User: I want to understand the surface this nanobody covers on its target, the C-terminal domain of a leukotriene A4 hydrolase/aminopeptidase-type protein from bony vertebrates. These are the two chains, numbered sequentially from the first residue shown.
Target: MQNYVTFHGCGKIVPDQLVLLLDLLLEEKTFCAKTLQCLKKTYTLQEQDAEVRHRWCELVIKHKYTPSYKDVETFLLQDQAMGVYLYGELMVNEDARQQELAHRCFAAVRDQMDVSCVKVVGEMLF
Starting binder: QVKLQESGGGLVQPGESLTLSCAVSVRRSIIYRMGWYRQAPGKQREMVASISFKGNTEYLDSVKGRFTVSRDNTKNTVKLQMNSLKPEDTAIYYCNAGLVRRPSLDDYWGQGTQVTVSS
What does the binder sit on?

Advisor: It covers a mostly helical face with a greasy centre and charged edges. Target residues V84, Y85, G88, V92, V120 and M124 form the centre. Acids D23, E27 and E58 lie to one side with the bases H54 and R55, E123 sits beside the greasy patch, and L125 and F126 close the far end. All structures and outcomes here come from a prediction model; no assay has measured any of them.

In the starting binder, CDR1 places I30 and Y32 on the greasy centre, while R28 and R33 pair with target acids. CDR2 lays F53 over V92 and M124 and reaches the L125-F126 end with K54 and N56. In CDR3, V100 and L105 add greasy contact, and R102 pairs with target E58.

User: The first mutant combines S52A, F53Y and K54Q in CDR2 with V100L in CDR3. Is it a stronger or weaker binder than the starting design?

Advisor: Stronger, by prediction, so all four mutations carry forward. S52 hardly meets target E123, while A52 rests against it. Y53 keeps F53's contact with V92 and M124, and its backbone also bonds with that of E123. K54 lies on L125 and F126; Q54 stays there and its side chain adds an H-bond to the backbone of M124. V100 touches Y85 and M124, whereas the larger L100 touches V120 and M124. A neutral, polar Q54 probably suits exposed backbone better than a lysine does, but the four changes arrive together and can't be credited separately.

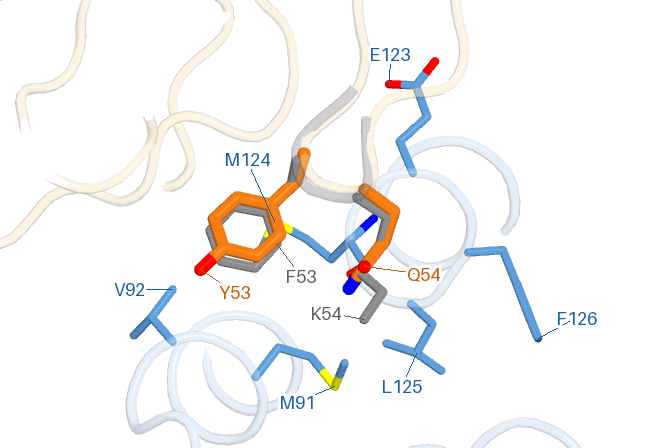
Close-up of F53Y and K54Q near target residues M91, V92, E123, M124, L125 and F126, with the old side chains gray, the new ones orange and the target's residues blue. Only one of the repeated predictions is pictured each time, with dashes for its possible hydrogen bonds; only those that persist from model to model count as bonds in the text.

User: Now A52Y in CDR2 plus R102D in CDR3, on the best design so far. Would the pair tighten or loosen the grip on the target?

Advisor: Loosen it, the model predicts, so neither is kept. Y52 still lies against target E123, as A52 does. The larger change is at 102: R102 forms salt bridges with target D23 and E58 and lies along H54 and R55, while D102 holds no lasting contact. R33 also loses its salt bridge with E123. A likely reason is charge, since an acid at 102 faces target acids that an arginine can pair with. A52Y may contribute too; this mutant can't separate them.

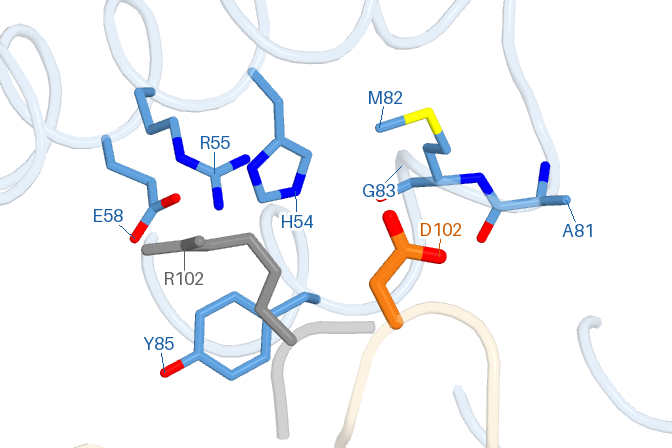
Close-up of R102D beside target residues H54, R55, E58, A81, M82, G83 and Y85.

User: What about N56S, a single mutation at the edge of CDR2? Does the binder bind the target better with it?

Advisor: No, about the same in the prediction, and the best design so far keeps N56. The N56 side chain makes an H-bond to the backbone of target F126. S56 is shorter and only grazes F126. That bond is probably worth little at this edge of the interface, since losing it costs nothing visible.

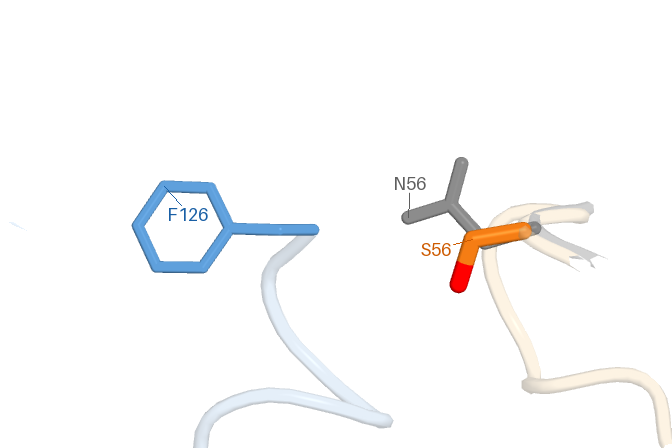
Close-up of N56S next to target residue F126.

User: If you tried Y32K in CDR1 together with L100Y in CDR3, what outcome for binding would you anticipate?

Advisor: A steep decline, as predicted, and the best design so far stands. Before the change, Y32 lies on target V120, E123 and M124, and L100 on V120 and M124. With both replaced, the model finds no placement it trusts, so there are no new contacts to read. Swapping an aromatic ring for a charged chain on a greasy patch is a plausible cause, though L100Y could be equally to blame.

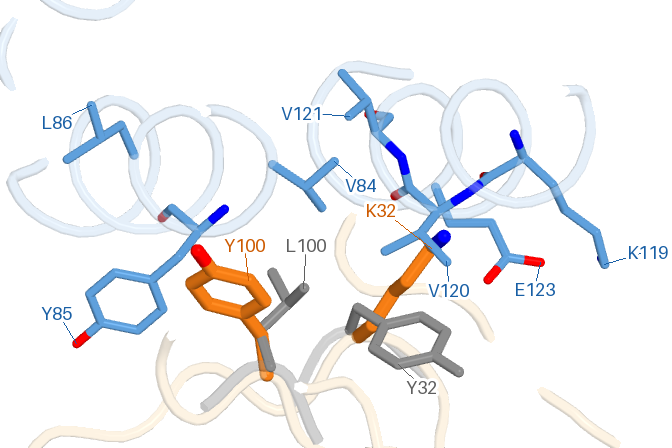
Close-up of Y32K and L100Y, laid onto the earlier design's pose, with target residues V84, Y85, L86, K119, V120, V121 and E123.

User: The next mutant has four mutations: N56F in CDR2, and L100F, R101K and L105S in CDR3. Is binding preserved, improved or reduced?

Advisor: Reduced, and by a wide margin in the prediction; none is carried forward. The residues being replaced do different jobs: N56 bonds to the F126 backbone, L100 and L105 both touch V120, and R101 only brushes Y85. The mutant again has no trustworthy placement. Replacing greasy L105 with polar serine probably weakens the contact at V120, but the fall can't be assigned to any one of the four.

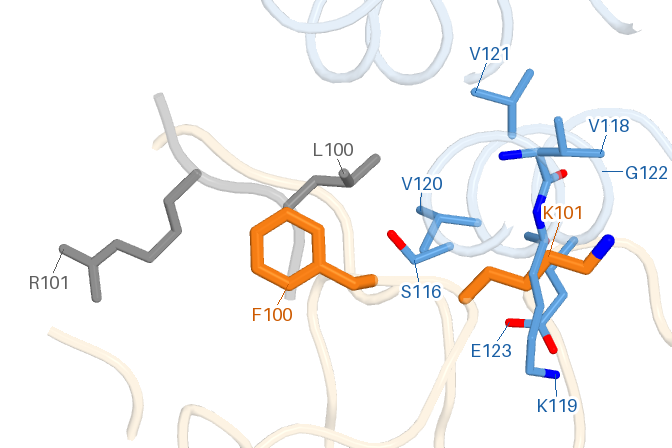
Close-up of L100F and R101K, laid onto the earlier design's pose, with target residues S116, V118, K119, V120, V121, G122 and E123.

User: Briefly, then: L100Y with R101H, both in CDR3, and binding?

Advisor: Impairs it badly, by prediction, so L100 and R101 stay. Y100 actually touches more of the target than L100 does, reaching V84 and Y85 as well as V120 and M124. H101 loses R101's faint contact with Y85. R28 gains a backbone H-bond to Y85, while Y32 gives up its contact with E123. These contacts don't explain so large a drop. What they do show is that more contact at 100 doesn't guarantee better predicted binding.

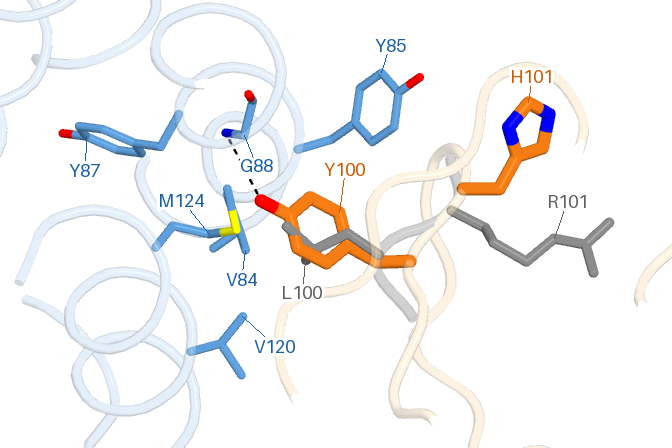
Close-up of L100Y and R101H near target residues V84, Y85, Y87, G88, V120 and M124.

User: G98Q lies at the base of CDR3. Is this mutant a stronger or weaker binder than the best design so far?

Advisor: Stronger, the model expects, and G98Q joins the best design so far. Neither G98 nor Q98 holds a lasting contact with the target, so any benefit must be indirect. Elsewhere, Y32 gains an H-bond to E123, and the Q54 side chain bonds to the backbone of L125 and rests on M124. Against that, I30 loses Y85, Y53 loses its backbone bond with E123, and N56 loses its bond to F126. Perhaps the longer side chain steadies the loop, but the contacts don't establish that.

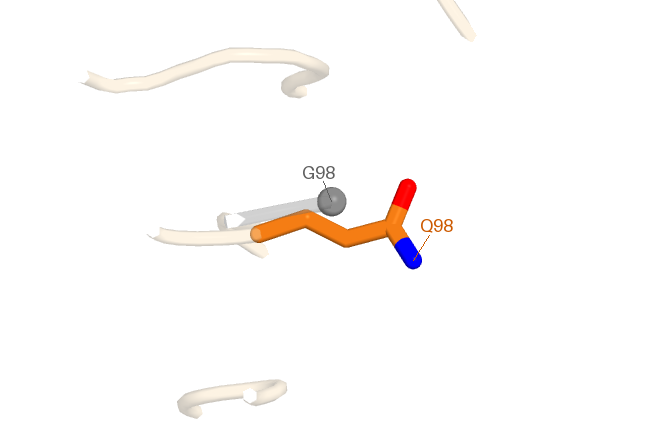
Close-up of G98Q in CDR3, with no target residue near enough to be drawn.

User: Would R33H in CDR1 and R102E in CDR3 together tighten or loosen the grip?

Advisor: Loosen it, according to the prediction, so both arginines remain. H33 replaces R33's salt bridge to target E123 with an H-bond. At 102, the salt bridges to target D23 and E58 disappear, and E102 merely skims A81, M82 and Y85. R28 swings over to pair with D23 and E58, which doesn't rescue the mutant. As with R102D, a negative charge at 102 probably suits these acidic neighbours poorly, though R33H shares the test.

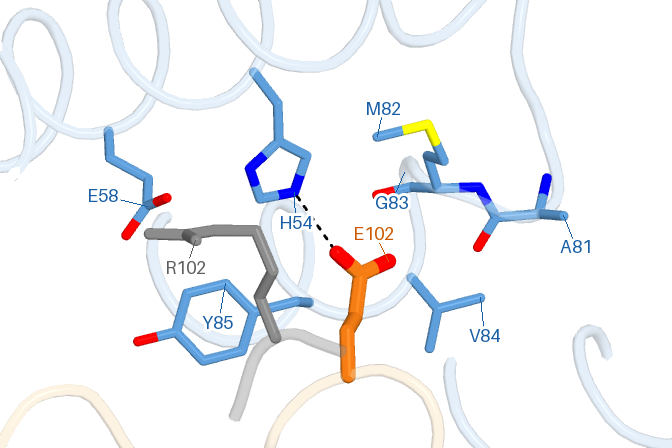
Close-up of R102E beside target residues H54, E58, A81, M82, G83, V84 and Y85.

User: Next is A52G alone, in CDR2. Does the binder bind the target better with it?

Advisor: No, about the same by prediction, and A52 stays. A52 rests on target E123; G52 has no side chain and makes no lasting contact. Around it, the binder's own E58 loses its salt bridge with target K119, while R28 gains one with the target's E58. The alanine's small contact is probably worth little by itself.

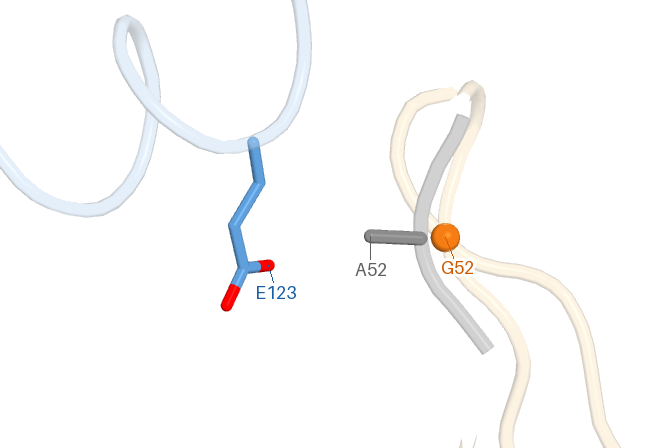
Close-up of A52G beside target residue E123.

User: If you tried L100E in CDR3 by itself, what would you anticipate?

Advisor: A severe decline, in the model's view, so L100 is retained. In the best design so far, L100 lies among target V84, Y85 and V120. With E100, the model no longer settles on a reliable placement. Here a single mutation isolates the effect, and the likely reason is simple: a charged side chain is a poor match for a greasy pocket.

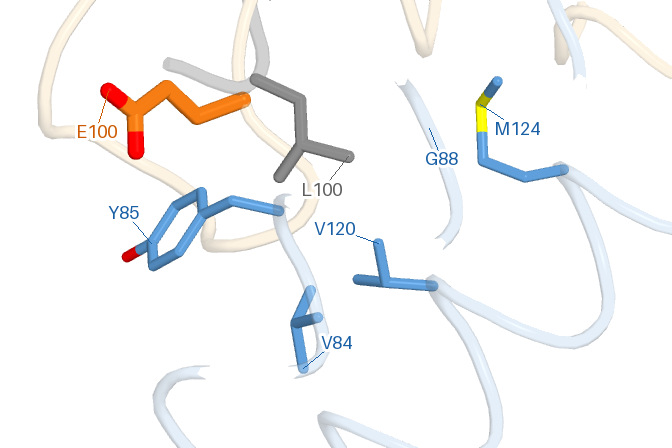
Close-up of L100E, laid onto the earlier design's pose, with target residues V84, Y85, G88, V120 and M124.

User: Now take the binder's E58 to aspartate, E58D in CDR2, along with P103G in CDR3. Is binding preserved, improved or reduced?

Advisor: Improved, as predicted, and both mutations carry forward. It's a surprising gain, because direct contacts vanish. The binder's E58 pairs with target K119 but also sits near the like-charged E123; the shorter D58 holds neither contact. P103 makes a backbone H-bond to Y85 that G103 lacks, and S104 loses a similar bond. I30 does regain contact with Y85. Easing the crowding of acids near E123 may help, but the contacts don't settle it, and the two mutations aren't separated.

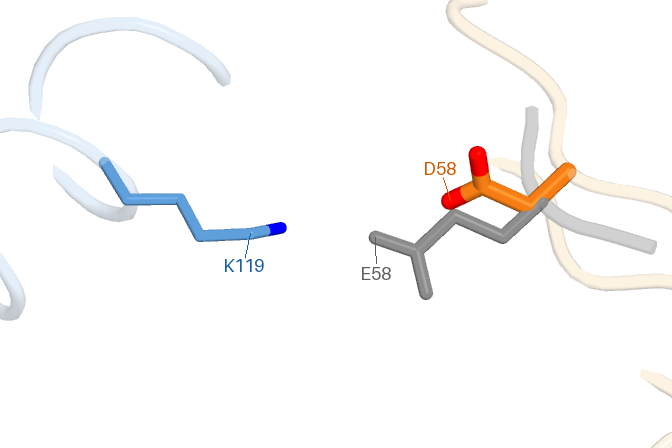
Close-up of E58D in the binder, facing target residue K119.

User: Briefly: Y53R, alone in CDR2, and binding?

Advisor: Impairs it, by prediction, so Y53 stays. Both side chains lie on target V92 and M124, so the contact list at 53 barely changes. Nearby, Q54 loses its H-bond to the backbone of L125. The probable cost is chemical: arginine brings a positive charge to a greasy patch that an aromatic ring covers more comfortably.

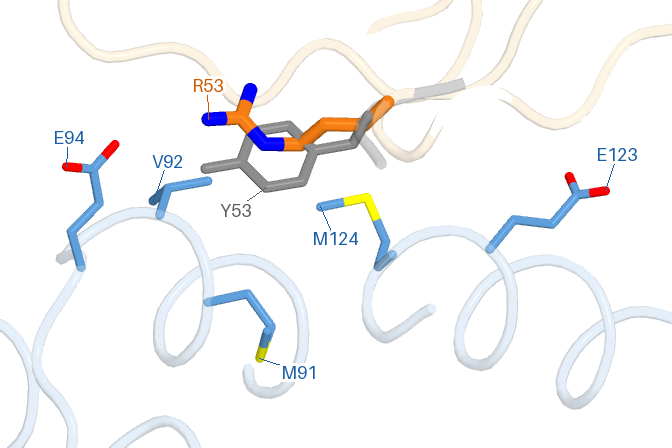
Close-up of Y53R near target residues M91, V92, E94, E123 and M124.

User: The next mutant combines I30L in CDR1, Y53R in CDR2, and R101P and R102G in CDR3. Stronger or weaker than the best design so far?

Advisor: Far weaker in the prediction, and all four are dropped. I30 touches Y85, G88, E89, V92 and M124, Y53 covers V92 and M124, and R102 pairs with target D23 and E58. R101 contributes only a light touch on Y85. The mutant yields no dependable placement. Glycine at 102 removes the whole charged side chain, a likely loss, but the blame is shared among four changes.

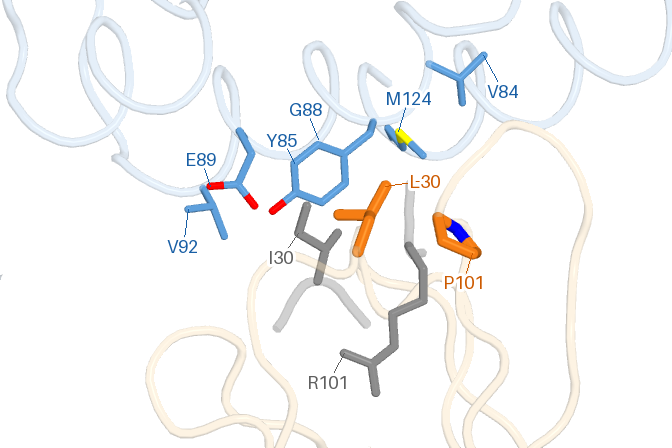
Close-up of I30L and R101P near target residues V84, Y85, G88, E89, V92 and M124.

User: Would R33K in CDR1 with L100A in CDR3 tighten or loosen the grip?

Advisor: Loosen it, the model predicts, so R33 and L100 stay. K33 keeps the salt bridge to target E123 and also remains near the like-charged K119. L100 lies on V84 and Y85, whereas A100 only grazes Y85 and M124. Y32 loses its H-bond to E123 as well. The smaller alanine probably leaves the greasy pocket underfilled, although R33K can't be cleared.

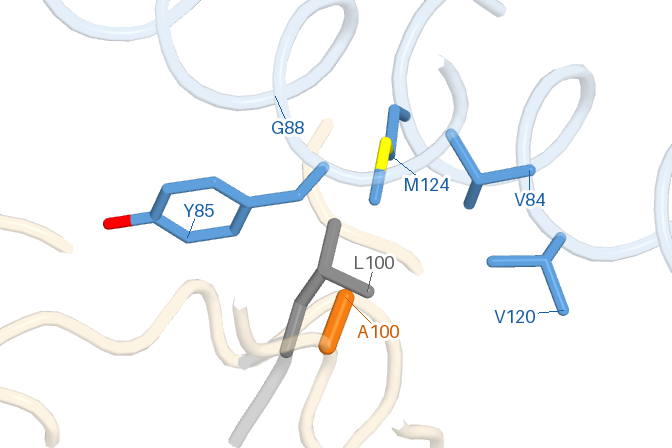
Close-up of L100A near target residues V84, Y85, G88, V120 and M124.

User: What of I30V in CDR1, Q54K in CDR2, and Q98G and G103P in CDR3? Does the binder bind better with these four?

Advisor: No, worse by prediction, and the best design so far is unchanged. V30 keeps G88, V92 and M124 but gives up Y85 and E89. K54 still lies on L125 and F126 but loses Q54's H-bonds to the M124 and L125 backbone. G98, like Q98, has no lasting contact. P103 recovers the backbone H-bond to Y85, and Y53 gains an H-bond to E94, yet neither offsets the decline. Lost polar bonding at 54 is one plausible cause among four changes.

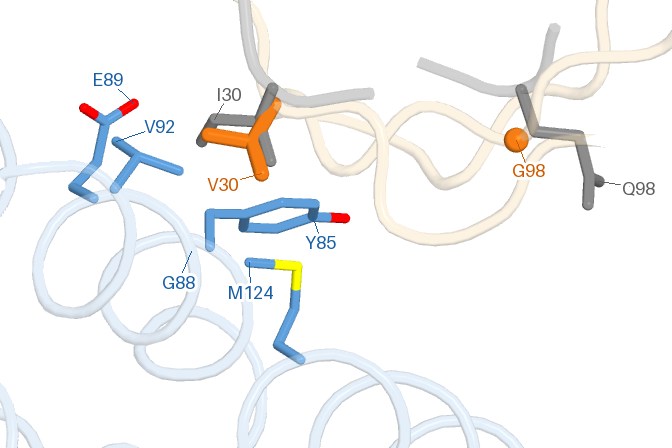
Close-up of I30V and Q98G, with target residues Y85, G88, E89, V92 and M124.

User: If you tried L100Y with R101Y in CDR3, what outcome would you anticipate?

Advisor: A large decline, as modelled, so neither is kept. Y100 lies on V84 and V120, and its side chain makes an H-bond to the backbone of A81, while L100's contact with Y85 goes. Y101 lies firmly on Y85, where R101 only brushes it. Y32 loses M124. The new contacts look respectable, so they don't account for the size of the fall; the bulk of two added rings is only a possible cause.

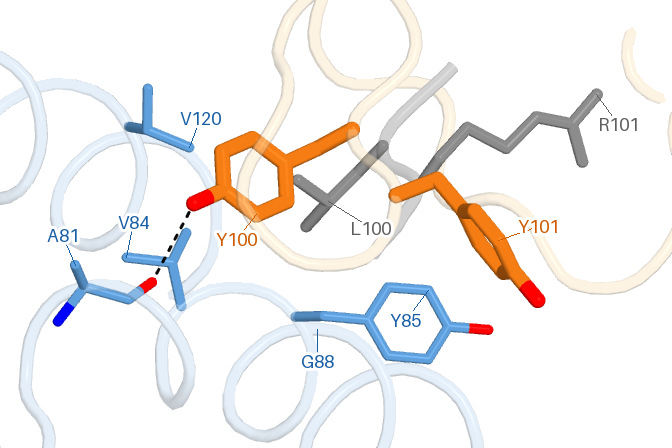
Close-up of L100Y and R101Y near target residues A81, V84, Y85, G88 and V120.

User: Is binding preserved, improved or reduced following A52R in CDR2 plus R102Y in CDR3?

Advisor: Reduced, heavily so in the prediction, and A52 and R102 remain. R52 forms a salt bridge with target E123, where A52 simply rests against it. Y102 keeps only a backbone H-bond to Y85, losing R102's salt bridges to target D23 and E58. The whole binder shifts on the surface, and I30 leaves G88 and E89. A neutral tyrosine can't replace arginine's charge pairing, which probably hurts, but A52R may also help drive the shift.

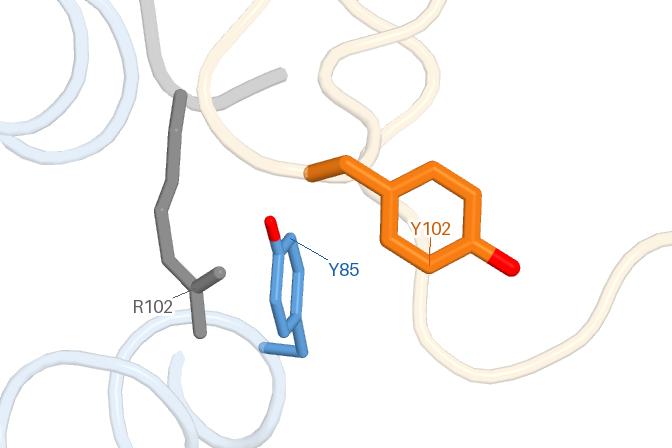
Close-up of R102Y beside target residue Y85, with the old binder laid onto the new pose.

User: Briefly: Y53V in CDR2, and binding?

Advisor: Impairs it, by prediction, so Y53 stays. Y53 covers target V92 and M124; V53 reaches only M124. I30 and Y32 also lose contact with M124. R27 and R28 gain salt bridges with E27 and D23, without making up the difference. Valine is greasy but small and lacks a ring, so it probably covers too little of this patch.

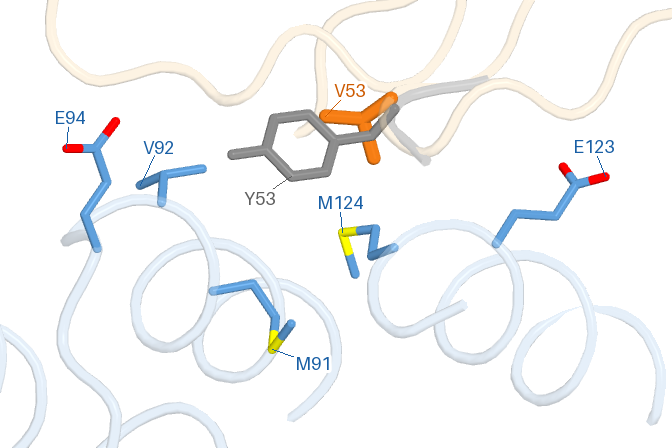
Close-up of Y53V near target residues M91, V92, E94, E123 and M124.

User: Which design finishes as the overall best, and what does this target want from a binder?

Advisor: The overall best carries S52A, F53Y, K54Q, E58D, G98Q, V100L and P103G, and is predicted to bind far better than the start.
Final binder: QVKLQESGGGLVQPGESLTLSCAVSVRRSIIYRMGWYRQAPGKQREMVASIAYQGNTDYLDSVKGRFTVSRDNTKNTVKLQMNSLKPEDTAIYYCNAQLLRRGSLDDYWGQGTQVTVSS

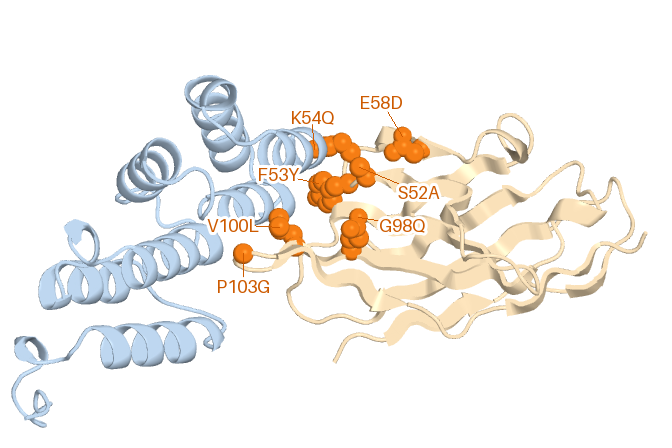
The whole final complex, with the target pale blue, the binder pale orange and the side chains that differ from the start shown as orange spheres.

The predictions favor a greasy core with charge pairing around it. Position 100 wants a mid-sized greasy side chain: glutamate alone fails badly, while alanine, tyrosine and phenylalanine appear only in losing combinations. Position 53 favors an aromatic ring over V92 and M124, since arginine and valine each lose on their own. I30 and Y32 help cover the same centre, though their replacements were never tested alone.

At 102, arginine suits target D23 and E58; every mutant replacing it loses, always with other changes present. R33 pairs with E123, and its replacements are similarly confounded. Glutamine at 54 looks useful for bonding to the M124 and L125 backbone, again without an isolated test.

Positions 52 and 56 tolerate small changes: A52G and N56S alone make little difference. G98Q helps on its own without touching the target, and E58D with P103G helps despite lost contacts, so counting contacts isn't enough. The main things to avoid are charge in the pocket at 100, loss of the ring at 53 and, more tentatively, an acid at 102.